# Changing an antibody Fv against a putative pterin-4-alpha-carbinolamine dehydratase

The target is a putative pterin-4-alpha-carbinolamine dehydratase from Micromonosporaceae, and the binder is an antibody Fv. Residues prefixed H: or L: belong to the binder's heavy or light chain, and each chain is numbered sequentially from its first residue.

Target sequence: MGVVWKRGQRHDYLSEAFSQLPGWMRDGDGIKRTLQLDDAQHTVLTERITVAADALGVRPHIRRLDGRTQIKVCCGSESALTPSEVGLAARIEAIYSQITR

Starting binder: VH: DVQLQESGPSLVKPSQTLSLTCSVTGDSITKRFWSWIRKFPGNRLEYMGYVNYSGDTYYNPSLKSRISITRDTSKNQYYLDLNSVTTEDTATYYCANGILNYWGQGTLVTVSA VL: DIVLTQSPATLSVTPGNSVSLSCRASQSTIPLFHWYQQKSHESPRLLIKYEEIRDSGIPSRFRGRGRGTRFRLSINSVETEDFGMYFCQQFLQEPTTFGGGTKLEIK

The two are predicted to dock like this:
């Protein structure tokens, strides 16, 4: 059981916290990240993102285009970020760092 | 680079109001939210509250009736007022940005008769 | 409030040895969890953000890990500059809270 933050209060803090994840950008009502990965790295990343996303209750949308992997995390019905969305972005950055080491 | 500097009295008497100033350089205080944190003797940290980019505030419920955080955008400063202090309010007080990755140097405030 | 319990309170180590510091949360914090270092007469310094991501300029000997409500900060091959206080922080729920700290000192 957790505390439900008011949208305004959560938006302020999470919006600032999101800025610590460079490479992630707002995209409409969600957030997105584009990574340079080869096919093997894309496969590993996708598997690990799926596990992390399931644990956080978030459904990312992953696409593969010309050596790039695009990840979108959406969709609150409002413009405010949620803790799980920011948490998934942070997990993805950690996975990316490990894979491209 | 963002820099924060606390200023104010180092000694305050019980029942008075503790008033501190945080001067911010390297960024405008209107663009993000700003926090006050204190560290008690014995190294316990307590988050006190913030003022955000629109001037709205959040206060830790443990301090709600005693705390006020305000700002002066023309001076790029924000302030802490803590009313009705007791010796239990003796601590090092820090200002910091909202996500706590830039901190001031801290200022020790002693509450004593 | 989410309570963070750090252990041990004090950890004595000879430089060159490795250590692990623990922080336990009273409930899950979904990787909204940071580690800070505070040396004597200095302000806290962010070390590890989001449970496991080193902040800019932080040496690779610092590593963070977490699972559920249990979090660890590891320091491989402790250097003399590493002695000081270490605090964990959660920012899932307001108010943000800190652990009671672990003092890392020379043995």
């Amino acid at each position: 059981m957790g505390v439900v933050w008011k949208r305004g209060q959560r938006h302020d803090y999470l919006s600032e916290a999101f800025s610590q994840l460079p490479g992630w950008m707002r995209d409409g009502d969600g957030i997105k990240r584009t990574l340079q990965l080869d096919d093997a790295q894309h496969t590993v990343l996708t598997e690990r993102i799926t596990v992390a996303a399931d644990a956080l209750g978030v459904r990312p949308h992953i696409r593969r285009l010309d050596g790039r992997t695009q990840i979108k995390v959406c969709c609150g019905s409002e413009s405010a970020l949620t803790p799980s969305e920011v948490g998934l972005a942070a997990r993805i950055e950690a996975i990316y760092s490990q894979i491209t080491r | 680079d963002v820099q924060l500097q606390e200023s104010g009295p180092s000694l305050v008497k019980p029942s008075q109001t503790l008033s501190l100033t945080c001067s911010v350089t390297g960024d405008s205080i209107t663009k993000r939210f700003w926090s006050w944190i204190r560290k008690f003797p014995g190294n316990r940290l307590e988050y006190m509250g913030y003022v955000n980019y629109s001037g709205d505030t959040y206060y830790n419920p443990s301090l709600k009736s005693r705390i006020s955080i305000t700002r002066d955008t023309s001076k790029n400063q924000y302030y802490l007022d803590l009313n009705s202090v007791t010796t239990e309010d003796t601590a090092t007080y820090y200002c910091a940005n909202g996500i706590l990755n830039y901190w001031g140097q801290g200022t020790l405030v002693t509450v004593s008769a | 409030d989410i309570v963070l319990t750090q252990s041990p309170a004090t950890l004595s180590v000879t430089p060159g040895n490795s250590v692990s510091l623990s922080c336990r949360a009273s409930q899950s914090t979904i990787p909204l969890f940071h580690w800070y270092q505070q040396k004597s007469h200095e302000s806290p310094r962010l070390l590890i953000k989001y449970e496991e991501i080193r902040d800019s300029g932080i040496p690779s000997r610092f590593r963070g890990r977490g699972r559920g409500t249990r979090f660890r900060l590891s320091i491989n091959s402790v250097e003399t500059e590493d002695f000081g206080m270490y605090f964990c922080q959660q920012f899932l729920q307001e108010p943000t809270t800190f652990g009671g700290g672990t003092k890392l000192e020379i043995k």

The structures were modelled and the effects on binding were judged by computation, so nothing here was measured.

## H:S54D

This change in CDR-H2 swapped a small polar serine for an acidic aspartate. The variant was a better predicted binder than the starting design and became the new parent. The contacts do not explain why: neither S54 nor D54 held a steady contact with the target. Elsewhere, L:F91 gained packing against target A17 while L:Y50 lost its packing there, which looks more like an exchange than a gain.

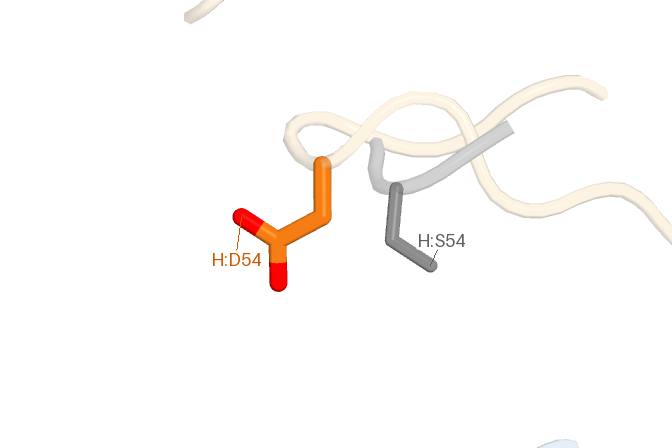
H:S54D, with the old side chain in gray and the new one in orange; target residues would be blue, but none is close enough to be drawn. The close-ups each come from a single predicted structure, whose polar contacts are dashed; the description keeps to bonds found in a majority of the models.

## H:F33H, H:Y53P and L:T96M

These changes fell in CDR-H1, CDR-H2 and CDR-L3. Together they ranked better in the predictions, and the variant replaced the parent. H:F33 had packed on target D12 and Y13; H33 kept both, reached E16 as well, and hydrogen-bonded to it through both side chain and backbone. L:M96 packed on Y13, which the shorter T96 had only grazed. H:53 had no steady contact before or after. A polar histidine beside an acidic glutamate is a plausible source of the gain, but the three changes were not separated, and L:L32 and L:F91 each lost a contact.

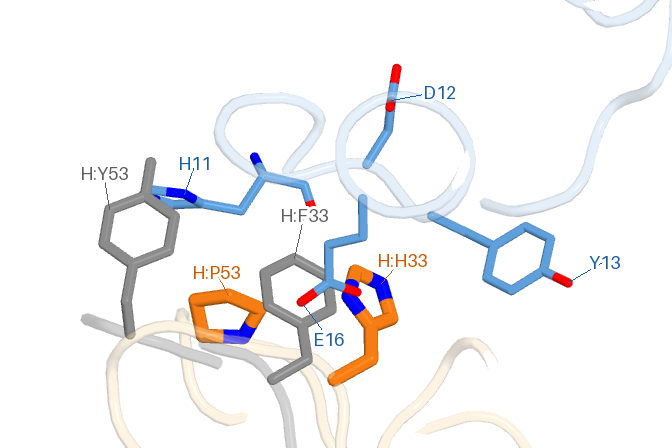
H:F33H and H:Y53P, shown with target residues H11, D12, Y13 and E16.

## H:H33F, L:I53L and L:Q93T

The first change put phenylalanine back at H:33; the others were in CDR-L2 and CDR-L3. This variant was predicted to stabilize the complex further and became the parent. H:F33 gave up the side-chain hydrogen bond to target E16 but kept the backbone one, and it packed on H11 as well as D12, Y13 and E16. L:L53 packed on E93 and A94, where I53 had packed on A90, and L:T93 made only slight contact with W5. H:D56 also gained packing on Q9, and the backbone of H:G98 a hydrogen bond to Y13. The broader aromatic packing may have helped, but since position 33 moved in both directions within improving sets, neither residue can claim the credit.

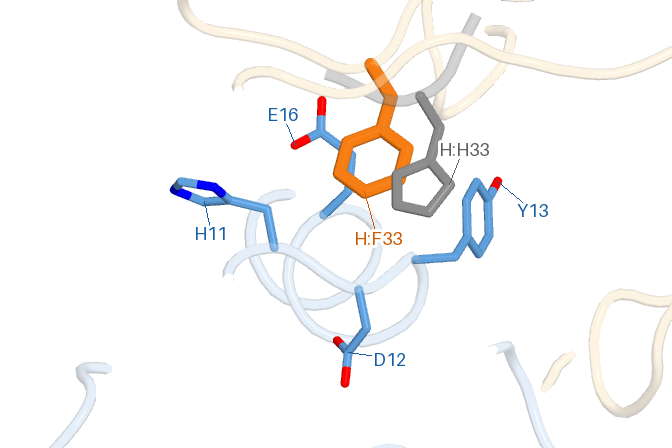
H:H33F, shown with target residues H11, D12, Y13 and E16.

## L:P95L

This single change replaced a proline in CDR-L3 with a flexible, hydrophobic leucine. It was predicted to be neutral, and the parent stayed in place. Neither side chain held a steady contact with the target. Around it, the backbones of L:L92 and L:T93 gained hydrogen bonds to target Y13 and L:E94 packed there, while H:F33 and H:G98 lost their backbone hydrogen bonds and H:D56 its packing on Q9. These gains and losses may simply have offset one another.

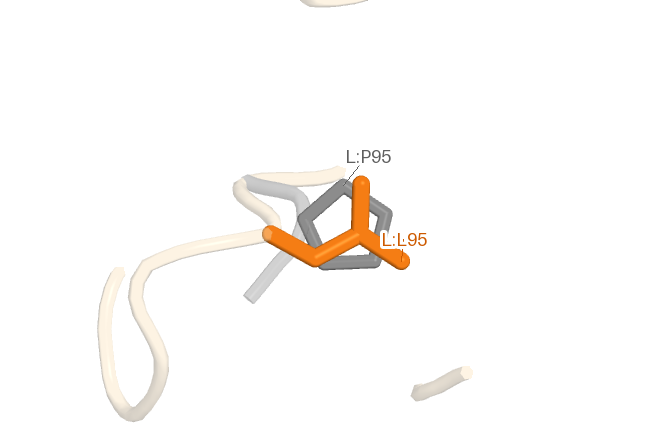
L:P95L, with no target residue close enough to be drawn.

## H:R32N, H:D54P and L:Y50I

Here one change fell in each of CDR-H1, CDR-H2 and CDR-L2. The variant was expected to be a much weaker binder, and the parent was retained. In the parent, H:D54 formed a salt bridge with target R10 and a hydrogen bond to H11; P54 made no steady contact. L:Y50 had packed on Q20, L21, V86 and A90 while its side chain hydrogen-bonded to the backbone of A17. I50 kept some of that packing but cannot form the hydrogen bond. H:32 only grazed the target either way. Lost polar contacts are a reasonable suspicion, but the whole pose shifted, so the blame cannot be divided.

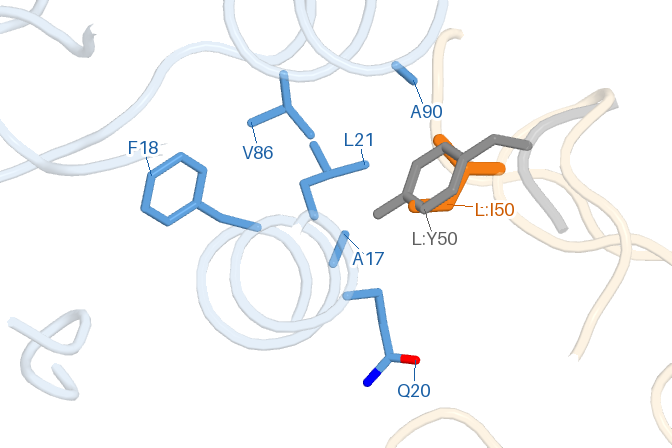
L:Y50I, shown with target residues A17, F18, Q20, L21, V86 and A90.

## H:N52Q, H:D56S and L:T93W

Two of these changes were in CDR-H2 and one in CDR-L3. The set was predicted to be deleterious, so the parent carried on. The side chain of H:N52 had hydrogen-bonded to the backbone of target H11; the longer Q52 lost that bond and merely brushed D12. H:S56 no longer packed on Q9. L:W93 found a new partner in V3, which evidently did not compensate. The lost hydrogen bond at H:52 may have mattered, though the set does not isolate it.

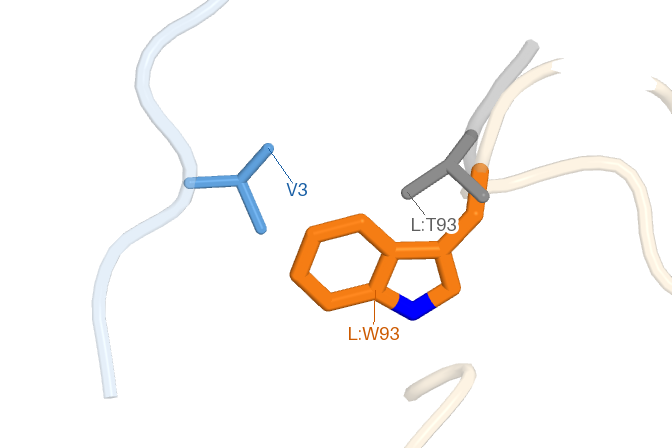
L:T93W, shown with target residue V3.

## L:L92F

This change enlarged a hydrophobic side chain in CDR-L3. The variant ranked about level with the parent in the predictions and was not carried forward. L92 had packed on target P83; F92 kept that contact and added M1 and G2. Both residues are hydrophobic, which may be why the site accepted either, and the extra contact brought no predicted advantage.

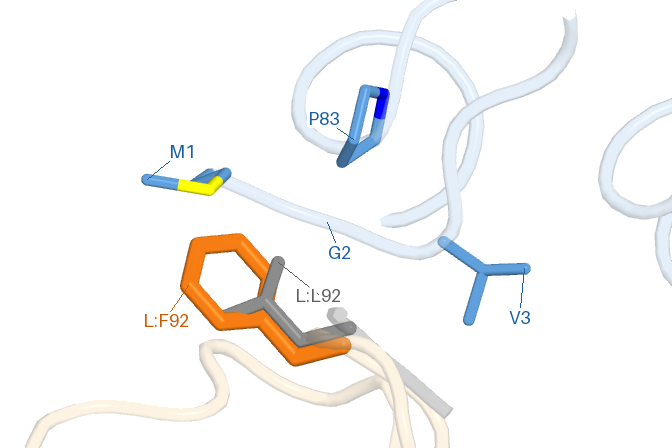
L:L92F, shown with target residues M1, G2, V3 and P83.

## H:N52D, L:T29V and L:E94D

These changes touched CDR-H2, CDR-L1 and CDR-L3. The result was a far poorer predicted binder, and the parent was kept. H:D52 lost the hydrogen bond that N52 had made to the backbone of target H11. L:D94 exchanged packing on W5 for a hydrogen bond to Y13, and L:29 had no steady contact in either form. Contacts from H:D56, H:G98 and L:I30 also disappeared. One likely contributor is the new negative charge at H:52, close to the acidic D12, but the other changes may share responsibility.

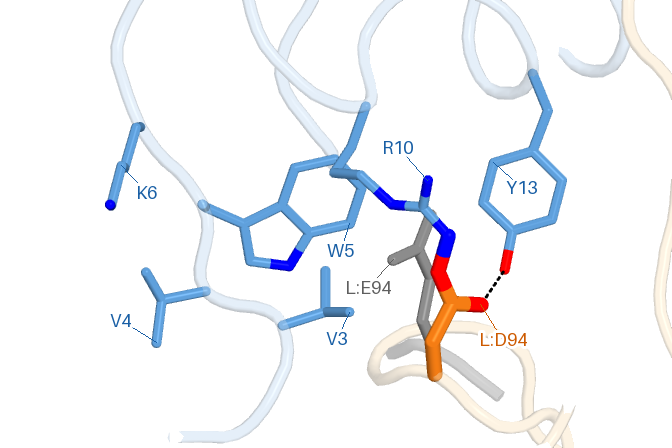
L:E94D, shown with target residues V3, V4, W5, K6, R10 and Y13.

## L:E51N

This change, made alone, replaced an acidic residue in CDR-L2 with a neutral one. It was predicted to destabilize the complex strongly, and the parent remained. E51 had formed a salt bridge with target R91, while N51 made no steady contact. L:E52 gained packing on R91 and L:I30 on S84, but L:P31 lost its contacts with G87 and R91. Asparagine has no charge to pair with arginine, and with no other change in play, the loss can be traced to this substitution.

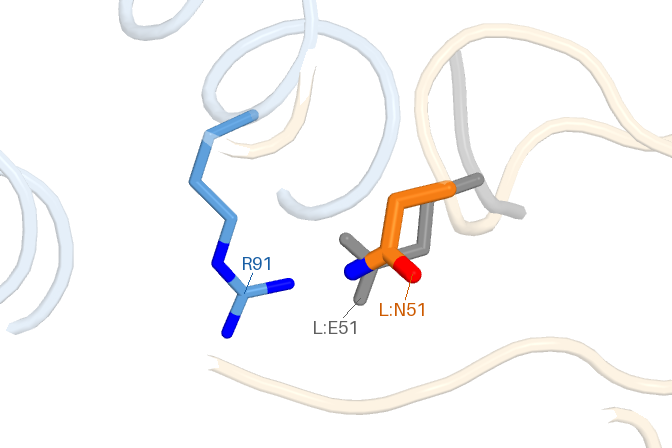
L:E51N, shown with target residue R91.

## L:P31V, L:L92V and L:E94P

All three changes lay in the light chain, one in CDR-L1 and two in CDR-L3. As a set they were predicted to be neutral, leaving the parent unchanged. V31 packed on target G87 and R91 just as P31 had, and V92 held the contact with P83. P94 kept W5 and added V3 and V4. The main contacts survived with hydrophobic replacements, which fits the flat result, although opposing effects could be hidden within the set.

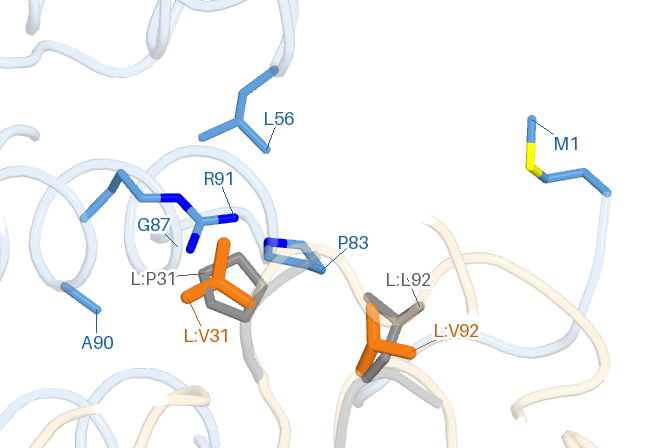
L:P31V and L:L92V, shown with target residues M1, L56, P83, G87, A90 and R91.

## H:D54F

This lone change replaced the CDR-H2 aspartate with a large aromatic residue. The variant ranked worse in the predictions, and the parent held its place. D54 had paired with target R10 in a salt bridge and hydrogen-bonded to H11; F54 made no steady contact, and H:D56 lost its packing on Q9. The simplest inference is that a negative charge suits this basic part of the target and a phenylalanine cannot supply one.

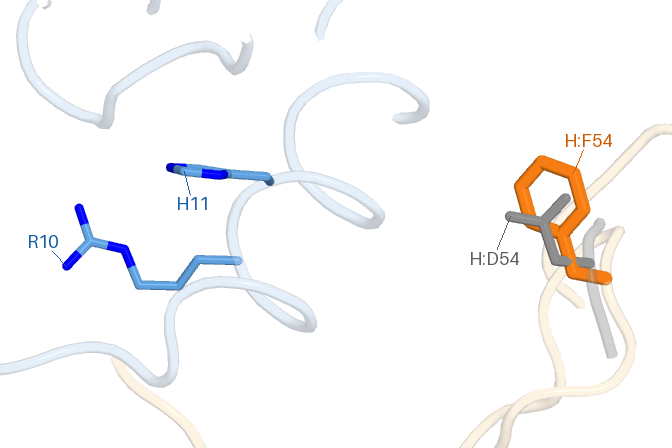
H:D54F, shown with target residues R10 and H11.

## H:T57G, L:P31V and L:L32K

One change trimmed CDR-H2 and two altered CDR-L1. Together they were predicted to be strongly deleterious, and the parent was retained. L:L32 had packed on target P83 and V86; K32 lost both and lay against G87. V31 made no steady contact this time, and G57 lost a slight touch on Q9. The backbone hydrogen bond from H:F33 to E16 went too. A charged lysine is poorly suited to a hydrophobic patch, which makes L:L32K a suspect, but not a proven one.

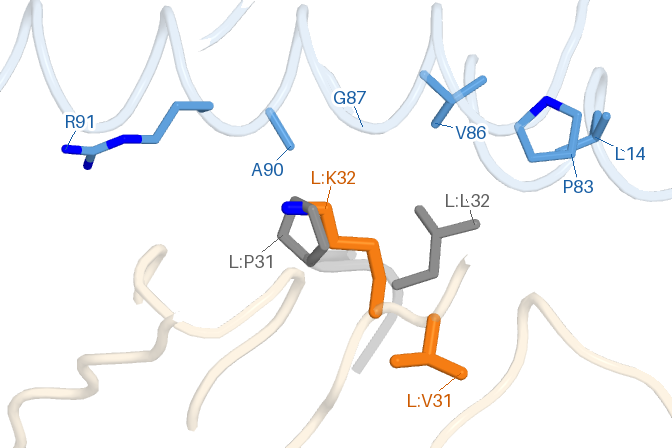
L:L32K and L:P31V, shown with target residues L14, P83, V86, G87, A90 and R91.

## H:F33W, H:Y50N and L:K49R

These changes affected CDR-H1, CDR-H2 and a light-chain framework position. The variant was a poorer predicted binder, so it was set aside. H:W33 still packed on target D12 and E16 but lost H11, Y13 and the backbone hydrogen bond to E16. H:N50 lost the light contacts Y50 had made with W5, Q9 and Y13. L:R49 preserved the side-chain hydrogen bond to the backbone of Q20. Tryptophan may be too bulky for the site at H:33, though H:Y50N could also have contributed.

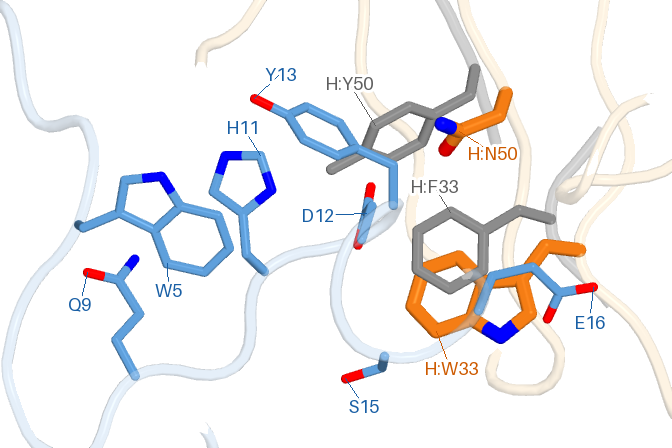
H:F33W and H:Y50N, shown with target residues W5, Q9, H11, D12, Y13, S15 and E16.

## L:P31S, L:K49H and L:M96I

These light-chain changes fell in CDR-L1, the framework and CDR-L3. The predictions placed the variant about even with the parent, which was not replaced. S31 exchanged packing on target G87 and R91 for a hydrogen bond to R91. H49 only skimmed Q20, losing the hydrogen bond K49 had made to its backbone. I96 packed on W5 and Y13 exactly as M96 had, as might be expected of another hydrophobic residue.

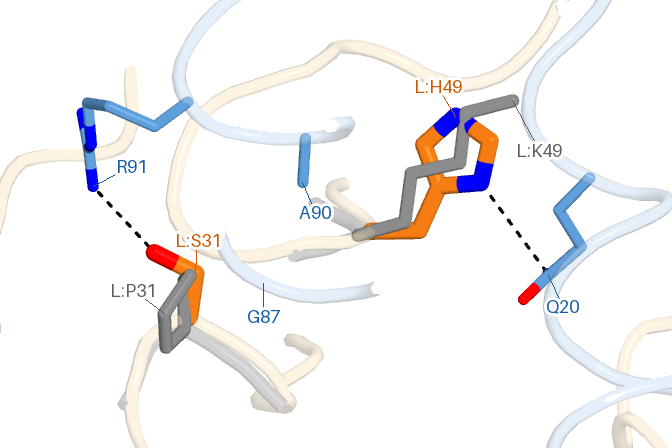
L:P31S and L:K49H, shown with target residues Q20, G87, A90 and R91.

## L:P31D, L:L53F and L:F91L

One change came in each light-chain CDR. The variant was expected to bind far more weakly, and the parent stayed. D31 formed a salt bridge with target R91, but F53 lost the packing L53 had made on E93 and A94. L91 kept Y13 and gained a backbone hydrogen bond to W5 while losing A17. L:K49 also lost its hydrogen bond to Q20. Apparently the new charge pair did not offset the losses, and no single change can be blamed.

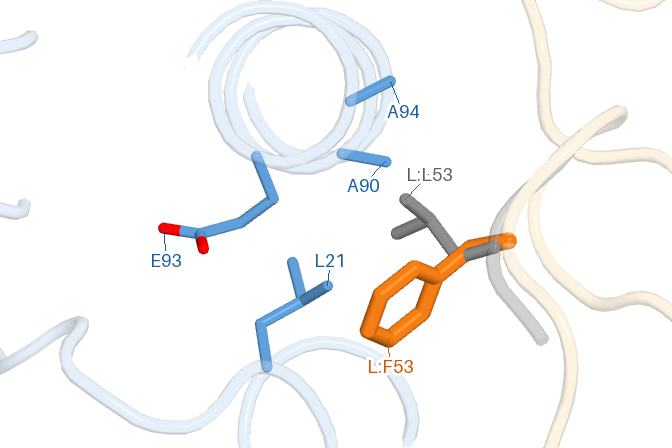
L:L53F, shown with target residues L21, A90, E93 and A94.

## H:R32E, L:Y50R and L:T93F

These changes were in CDR-H1, CDR-L2 and CDR-L3. The set was predicted to destabilize the complex severely, and the parent was kept. H:E32 lost the faint contacts R32 had made with target E16 and S19. L:R50 lost the packing on Q20, L21, V86 and A90, and its hydrogen bond went to the backbone of Q20 instead of A17. L:F93 packed on P83. An acid near E16 and a charge in place of an aromatic ring both look unfavorable, but the pose shifted and the effects cannot be separated.

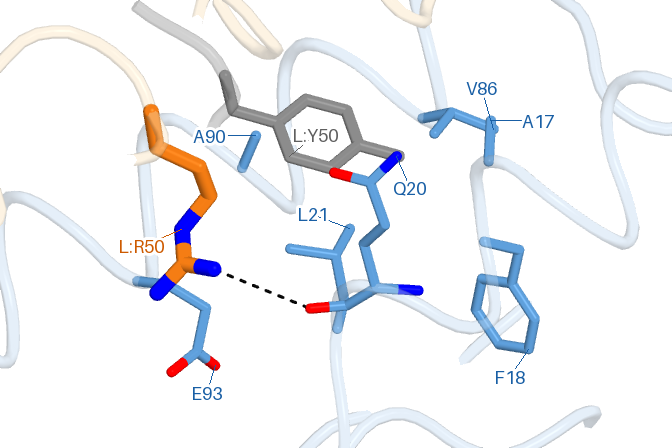
L:Y50R, shown with target residues A17, F18, Q20, L21, V86, A90 and E93.

## The best design

The best predicted binder was the variant that introduced H:H33F, L:I53L and L:Q93T, and it ranked far better than the start. It differs from the starting design by H:Y53P, H:S54D, L:I53L, L:Q93T and L:T96M; H:33 is phenylalanine in both.

Final binder: VH: DVQLQESGPSLVKPSQTLSLTCSVTGDSITKRFWSWIRKFPGNRLEYMGYVNPDGDTYYNPSLKSRISITRDTSKNQYYLDLNSVTTEDTATYYCANGILNYWGQGTLVTVSA VL: DIVLTQSPATLSVTPGNSVSLSCRASQSTIPLFHWYQQKSHESPRLLIKYEELRDSGIPSRFRGRGRGTRFRLSINSVETEDFGMYFCQQFLTEPMTFGGGTKLEIK

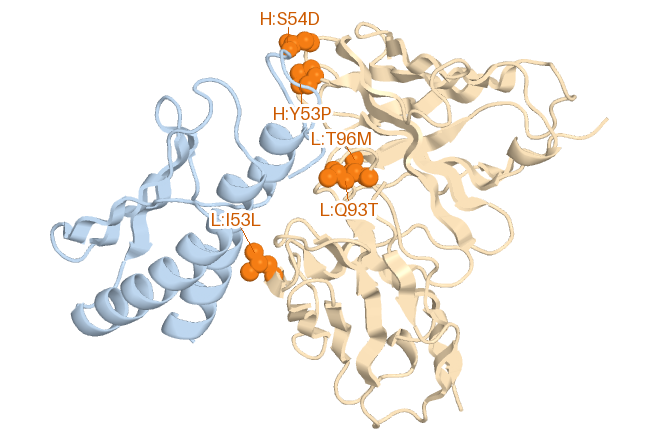
The whole final complex, with the target in pale blue, the binder in pale orange and the side chains that differ from the start as orange spheres.

## What this target wants from a binder

The predictions favor matching charge to two basic spots. Target R91 wants an acid at L:51, the clearest lesson here because E51N was tested alone. L:E52 also pairs with R91 in the model, but it was never varied. Near R10 and H11, aspartate at H:54 is favored over phenylalanine, and proline there also appeared in a poor set.

Between these spots, an aromatic residue that can also hydrogen-bond seems to suit L:50: tyrosine reaches A17 and packs on Q20, L21, V86 and A90, and both replacements came in far weaker sets. Phenylalanine at H:33 and asparagine at H:52 are the safer choices, though histidine also appeared in an improving set at H:33. Keep L:32 hydrophobic, with less certainty.

Some positions look forgiving. L:92 accepted leucine, phenylalanine or valine, L:95 accepted leucine, and L:96 accepted isoleucine within a neutral set. L:31 tolerated valine or serine in some company.

What to avoid, on present evidence, is removing the acids that face R91 and R10. Adding acids near D12 or E16, or placing a charge against the hydrophobic surface around P83 and V86, also looks risky, but those changes were never tested alone.